# Side-chain preferences of a minibinder against a ribonuclease P protein

The target is the ribonuclease P protein component from Crocinitomicaceae.

Target sequence: MNESFGKEYKLCSKKVMATVFEEGKTEKVYPFLLRYLAVDLRTNTRFQIVISVPKRKFKKAVDRNRIKRLIREAVRKKKYIIEEAITEEESQLALFLIYTSSQEESYQKIIDKIEALFLRLVENRA

Starting binder sequence: DIVERFAAALSAGYSPEQQETLLKRFRKQIKAFREDGVSEESIEAFVDFKTEFYRSYPEKYGQ

Computed backbone of the complex, before any changes:
Amino acid sequence: MNESFGKEYKLCSKKVMATVFEEGKTEKVYPFLLRYLAVDLRTNTRFQIVISVPKRKFKKAVDRNRIKRLIREAVRKKKYIIEEAITEEESQLALFLIYTSSQEESYQKIIDKIEALFLRLVENRA
Amino acid sequence: DIVERFAAALSAGYSPEQQETLLKRFRKQIKAFREDGVSEESIEAFVDFKTEFYRSYPEKYGQ
């Protein structure tokens, strides 16, 4: 299984982000809210993702960065769920992943919930 | 109040017409979240990011 998770997966387009905010669909598995949209990406990855941890709940950048790193690792390990479900004939996905808890959750909880979230995503997007 | 927080983010970078359009869409979006069973905690986090996004990059998006 490919666990590479480089810059090709990073959603950087502010315009695409805005469109996902306004027009995307939603999946939810606490502590995550996922907005997603079928798009034509310029990379050959099945998706691009932005991972967000709110500043209002986590005032220190070091805390936000640590949470974001845990989430990135979980996504790296579980992205095969998306990549095996979405064929090259289908539109790619833009994903906006929002951490909604006010507490720093354990990595084990984070990775279990990312798996559940991705399973719901692939099941409900079709 | 999440509506007031989002409205405040728009006040510096958007015309009154743009603000009205964005606020109308925002209210509709929040209503849809609640109907879909999205928790208030998750709505709050979404609003935090949307507010920050629009405050930071109004001219790139505000069309």

All structures and binding effects described here are computed rather than measured, and however plausible, they remain predictions.

## The connecting loop and its flanking helices

Assuming the binder acquires V38A, the complex is predicted to be less stable. V38, in the loop between helices 2 and 3, rests against target K28 and L33, which alanine may be too short to reach. The mutant cannot be placed reliably on the target, so this explanation is tentative. The starting design remains the incumbent, the best design so far.

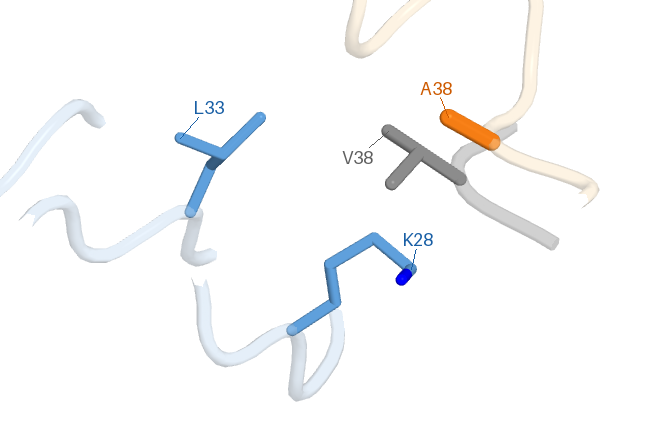
V38A beside target K28 and L33, with the old side chain gray, the new one orange and target residues blue. Throughout, dashed lines are the polar contacts of just the one model drawn; the text follows the consensus of the predictions, so the two can differ.

With Q29W and A45I introduced, predicted affinity falls. In the incumbent, Q29 on helix 2 hydrogen-bonds to the backbone of target F21, and A45 on helix 3 lies against target T100. Either larger side chain could crowd the interface, but the modelled arrangement is too uncertain to show this, and neither mutation is kept.

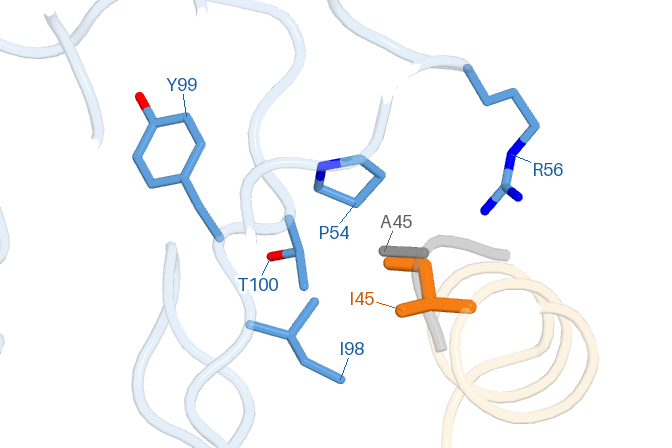
A45I with target P54, R56, I98, Y99 and T100.

F49A, in helix 3, is expected to improve binding greatly. Phenylalanine contacts target S52, V53, P54 and I98, whereas alanine retains only I98. Although a few contacts elsewhere lapse, binder D48 and E52 now reach target P54, and binder L22 meets target E22. The ring may have been propping the surfaces apart. This design becomes the incumbent.

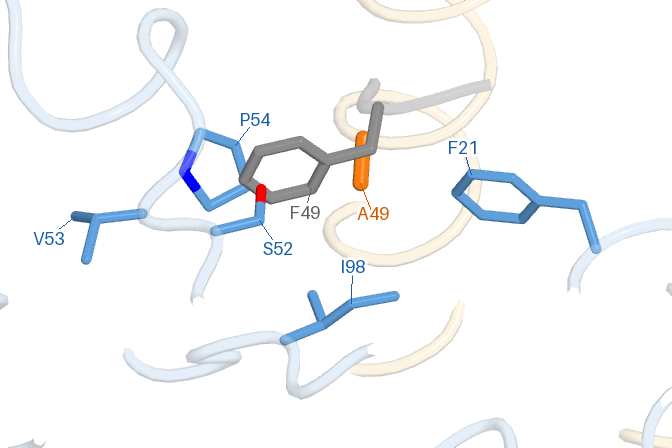
F49A among target F21, S52, V53, P54 and I98.

## The charged residues of helix 3

For E52D, predicted binding goes down. The shorter aspartate keeps both the packing and the backbone hydrogen bond at target K55 but loses target P54, and binder E41 gives up its bond to the backbone of target S102. Since the charge is unchanged, reach probably matters here, and glutamate stays.

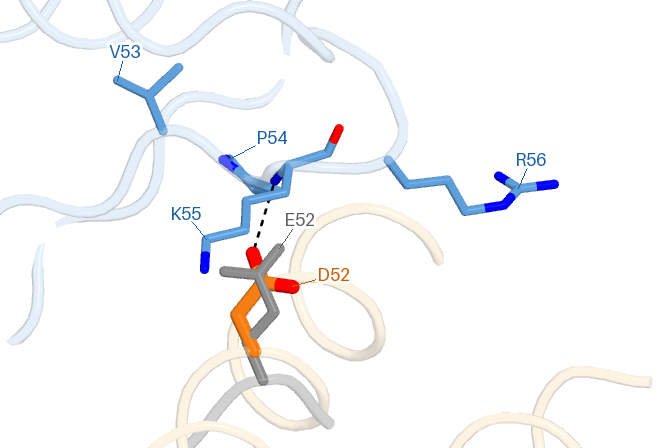
E52D alongside target V53, P54, K55 and R56.

The modelled interface after D48Q and K50F is much less stable. Q48 still lies against target P54 and R56, but has no charge to complement the arginine. F50 keeps the lysine's contact with target F21 and adds target F96, while forfeiting the salt bridge to target E22. Either lost charge could contribute, and the pair is discarded.

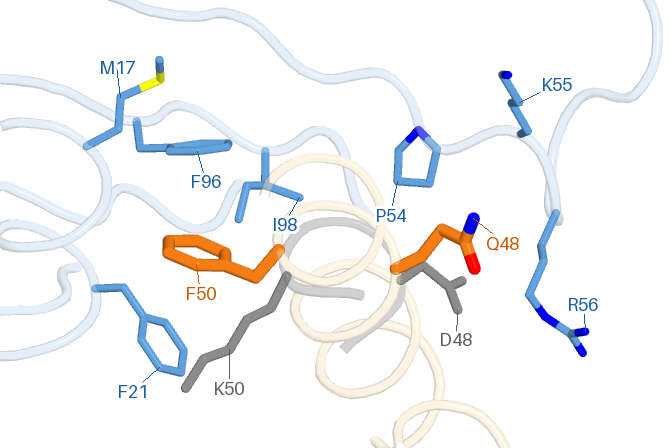
D48Q and K50F with target residues including F21, P54, R56 and F96.

## Helix 2 and the C-terminal region

Should the binder acquire F33Y and G62L, the complex is predicted to be more stable. On helix 2, Y33 preserves the ring's packing against target T26 and adds hydrogen bonds to target T26 and R35. In the C-terminal loop, where glycine has no lasting contact, L62 settles against target K14 and A18. Both gains are chemically reasonable, but this step cannot divide the credit. The incumbent now carries F33Y, F49A and G62L.

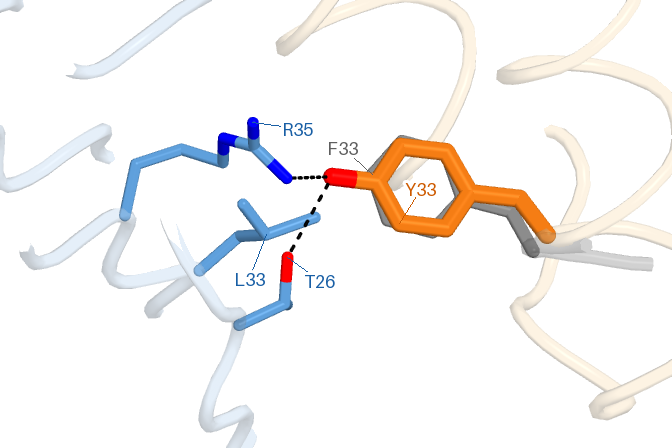
F33Y with target T26, L33 and R35.

With R25K introduced on helix 2, computed affinity holds roughly steady. Arginine forms a salt bridge with target E22, and lysine pairs with the adjacent E23 instead. This acidic patch seems to accept either positive side chain. Without a clear gain, the incumbent keeps R25.

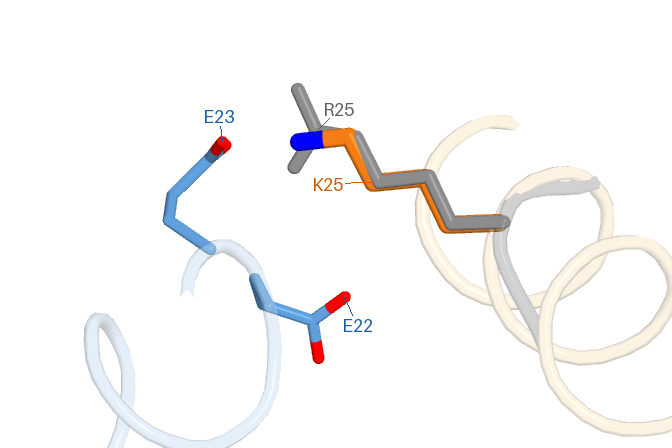
R25K near target E22 and E23.

Together, Y54F and Y57R are expected to weaken binding. F54, on helix 3, touches target F21 but lacks the hydroxyl that bonds to target E22. In the following loop, Y57 lies along target K14, whereas R57 finds no stable partner, perhaps because like charges repel. Binder L62 also loses target K14. Either mutation may be responsible, and both tyrosines stay.

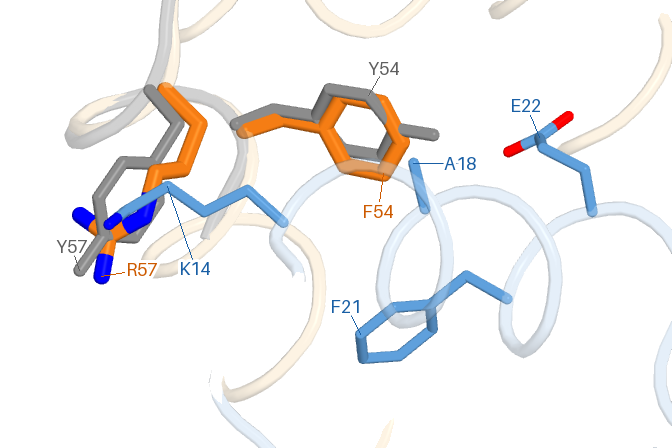
Y54F and Y57R with target K14, A18, F21 and E22.

In the case of L62F, predicted binding declines. Leucine fits against target K14 and A18, but phenylalanine makes no persistent contact. Hydrophobicity alone therefore seems insufficient, and the rigid ring may suit this helical surface less well than a branched chain. L62 is retained.

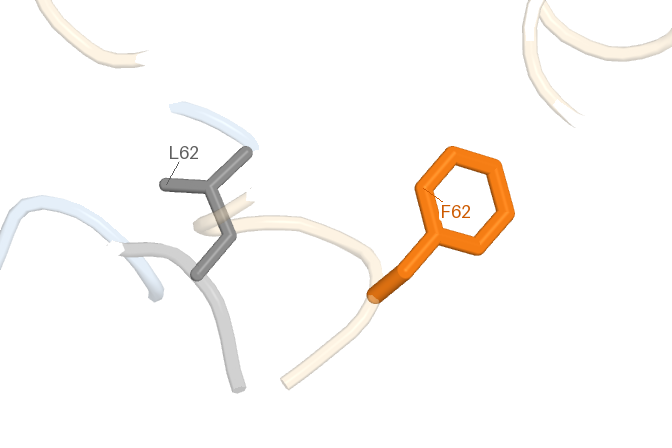
L62F, with the old binder laid onto the new pose and no target residue close enough to be drawn.

## Around target F21 and the neighbouring strands

After R25Q and A49L, the interface is predicted to be far less stable, and the incumbent stands. Glutamine cannot reproduce the salt bridge from binder R25 to target E22, and leucine adds bulk where alanine meets target I98. Crowding would agree with the earlier result for F49A, but the mutations are not separated, and no dependable bound structure emerges to test the idea.

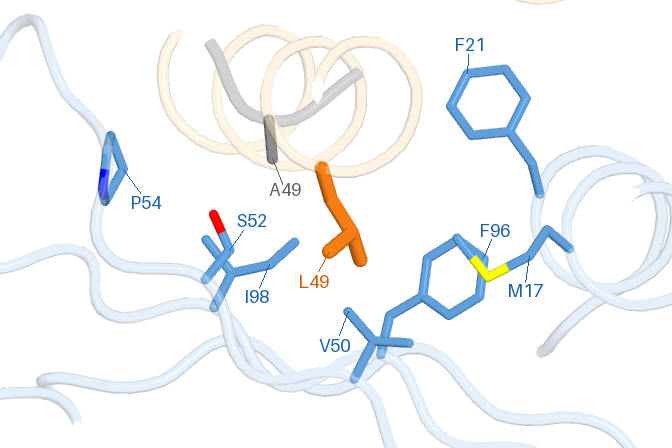
A49L amid target residues including F21, S52, P54, F96 and I98.

If the binder takes on Q29K, the computed complex is much less stable. The glutamine's hydrogen bond to the backbone of target F21 disappears, and the lysine puts a positive charge near target R35, which also loses its bond to binder Y33. Repulsion probably compounds the loss of these polar contacts. Q29 stays.

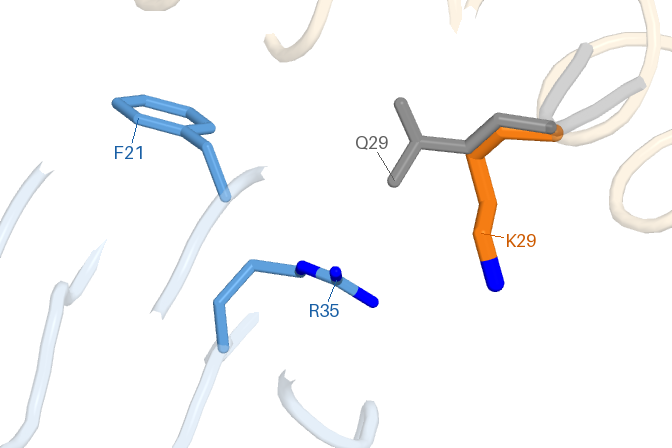
Q29K with target F21 and R35.

With K50M in place, predicted affinity drops. Methionine contacts target F21 as lysine does, but cannot form the salt bridge with target E22. Binder Q29 also shifts its hydrogen bond from the target's F21 backbone to R35. The incumbent keeps lysine, which appears useful for both its aliphatic stem and its charged tip, consistent with the step containing K50F.

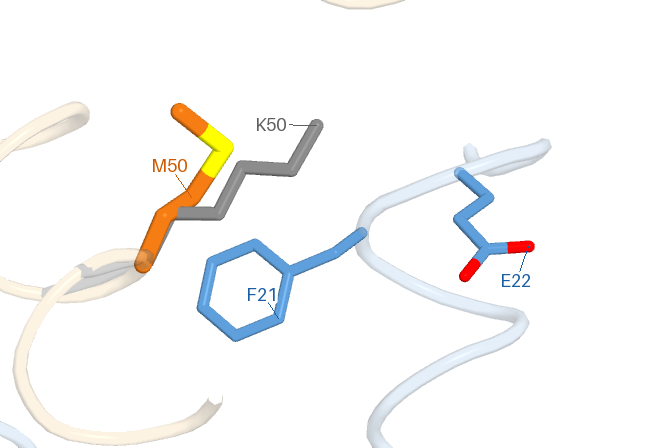
K50M beside target F21 and E22.

The combination of E41I and E52Q on helix 3 is expected to weaken binding. E41 lies against target Y30 and hydrogen-bonds to it and to the backbone of target S102, whereas isoleucine only grazes target K57 and T100. Q52 still touches target K55 but loses the backbone bond there, along with the packing against target P54. Both sites give up contacts, so neither can be singled out, and both glutamates remain.

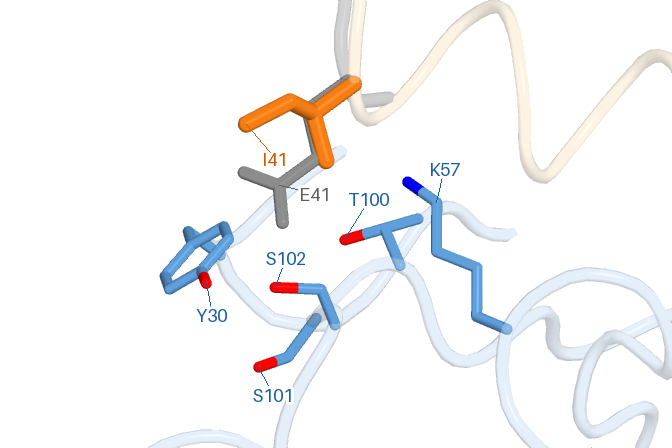
E41I with target Y30, K57, T100, S101 and S102.

For the reversion A49F, predicted binding goes down sharply. The restored ring contacts target F21, S52 and F96 in place of I98, but binder E52 lets go of target K55, and binder L62 of target K14. This supports the inference that bulk at position 49 gains local contacts at the expense of the wider fit. Alanine is kept.

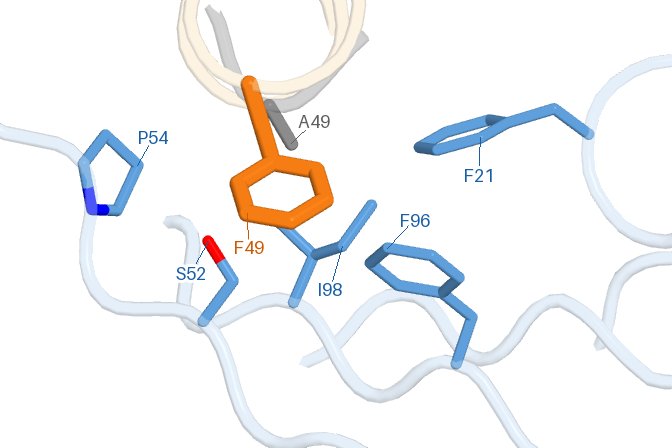
A49F among target F21, S52, P54, F96 and I98.

## Contacts along helices 2 and 3

The modelled interface after Y33N is far less stable. Asparagine scarcely reaches target T26 and reproduces neither the tyrosine's hydrogen bond to it nor the one to target R35. A polar group seems to need the ring's length and packing surface to be useful here, and Y33 remains.

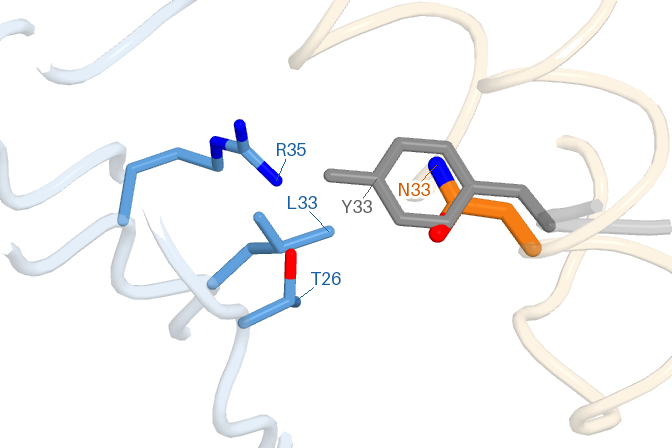
Y33N with target T26, L33 and R35.

Assuming the binder acquires L22N on helix 2, the complex is expected to be less stable. Leucine leans on target E22, presumably against its aliphatic portion, while asparagine makes only a glancing contact. A charged target residue can thus offer a surface for nonpolar packing. The incumbent keeps leucine.

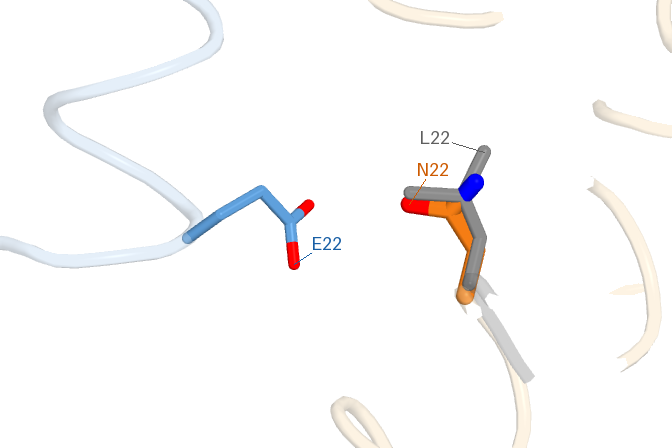
Binder mutation L22N beside target E22.

With E41L introduced, computed affinity falls. Leucine merely brushes target Y30, K57 and T100, and its side chain cannot hydrogen-bond to target Y30 or the S102 backbone. This step isolates position 41 and, in agreement with the contacts seen for isoleucine, suggests that the site prefers a hydrogen-bond acceptor. E41 is retained.

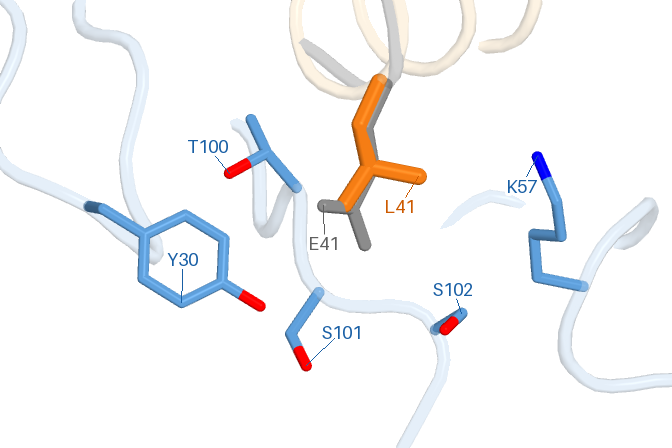
E41L with target Y30, K57, T100, S101 and S102.

Y54L is expected to weaken binding severely. Leucine loses the tyrosine's hydrogen bond to target E22 and holds no consistent contact of its own, while binder L22 and L62 lose target E22 and K14, respectively. New contacts from binder Y61 to target A18 and E22 do not compensate. Nor does a salt bridge from binder E44 to target K57, which also appears in several other disfavored variants. Tyrosine stays, probably serving through both its reach and its hydroxyl.

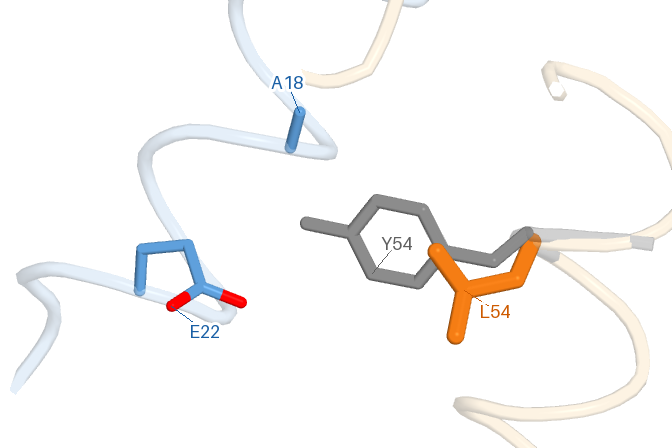
Y54L near target A18 and E22.

## The interface as a whole

The best design carries F33Y, F49A and G62L, and is predicted to bind far better than the starting design, with a confidently modelled interface.

Final binder sequence: DIVERFAAALSAGYSPEQQETLLKRFRKQIKAYREDGVSEESIEAFVDAKTEFYRSYPEKYLQ

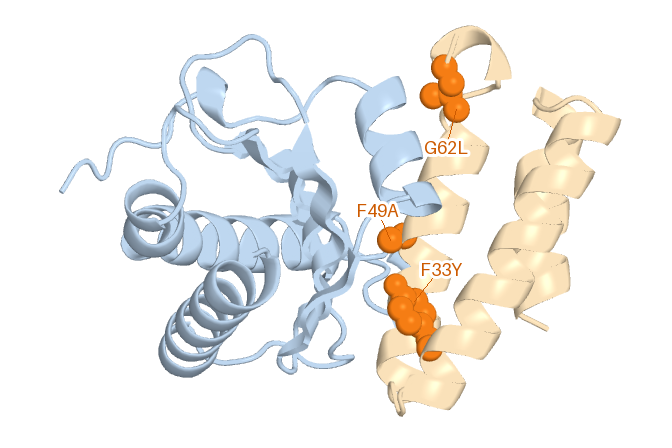
The whole final complex, with the target pale blue, the binder pale orange and side chains that differ from the start as orange spheres.

The predictions favor a binder whose helix 3 lies close against the target, with a small residue at position 49 over target I98. Nearby, binder F46 covers target F21, L33 and R35, and binder F53 covers target K14, M17, A18 and F21, although neither ring is tested by mutation. Leucines suit the flanks, at position 22 against target E22 and at position 62 against target K14 and A18.

Around this packing, the predictions favor polar side chains long enough to reach specific partners. Target E22 is best served by lysine at binder position 50 and tyrosine at 54, while position 25 accepts arginine or lysine. Glutamine at 29 engages the backbone of target F21, and tyrosine at 33 bridges target T26 and R35. Glutamate suits position 41, facing target Y30 and S102, and position 52, facing target P54 and K55. Binder E44 and D48 pair with target R56, though their individual contributions are untested.

The changes to avoid, on these predictions, are bulk at position 49, a positive charge at 29, a ring at 62, shorter side chains at 33, 52 and probably 38, a small polar residue at 22, and nonpolar replacements at 41, 50 or 54.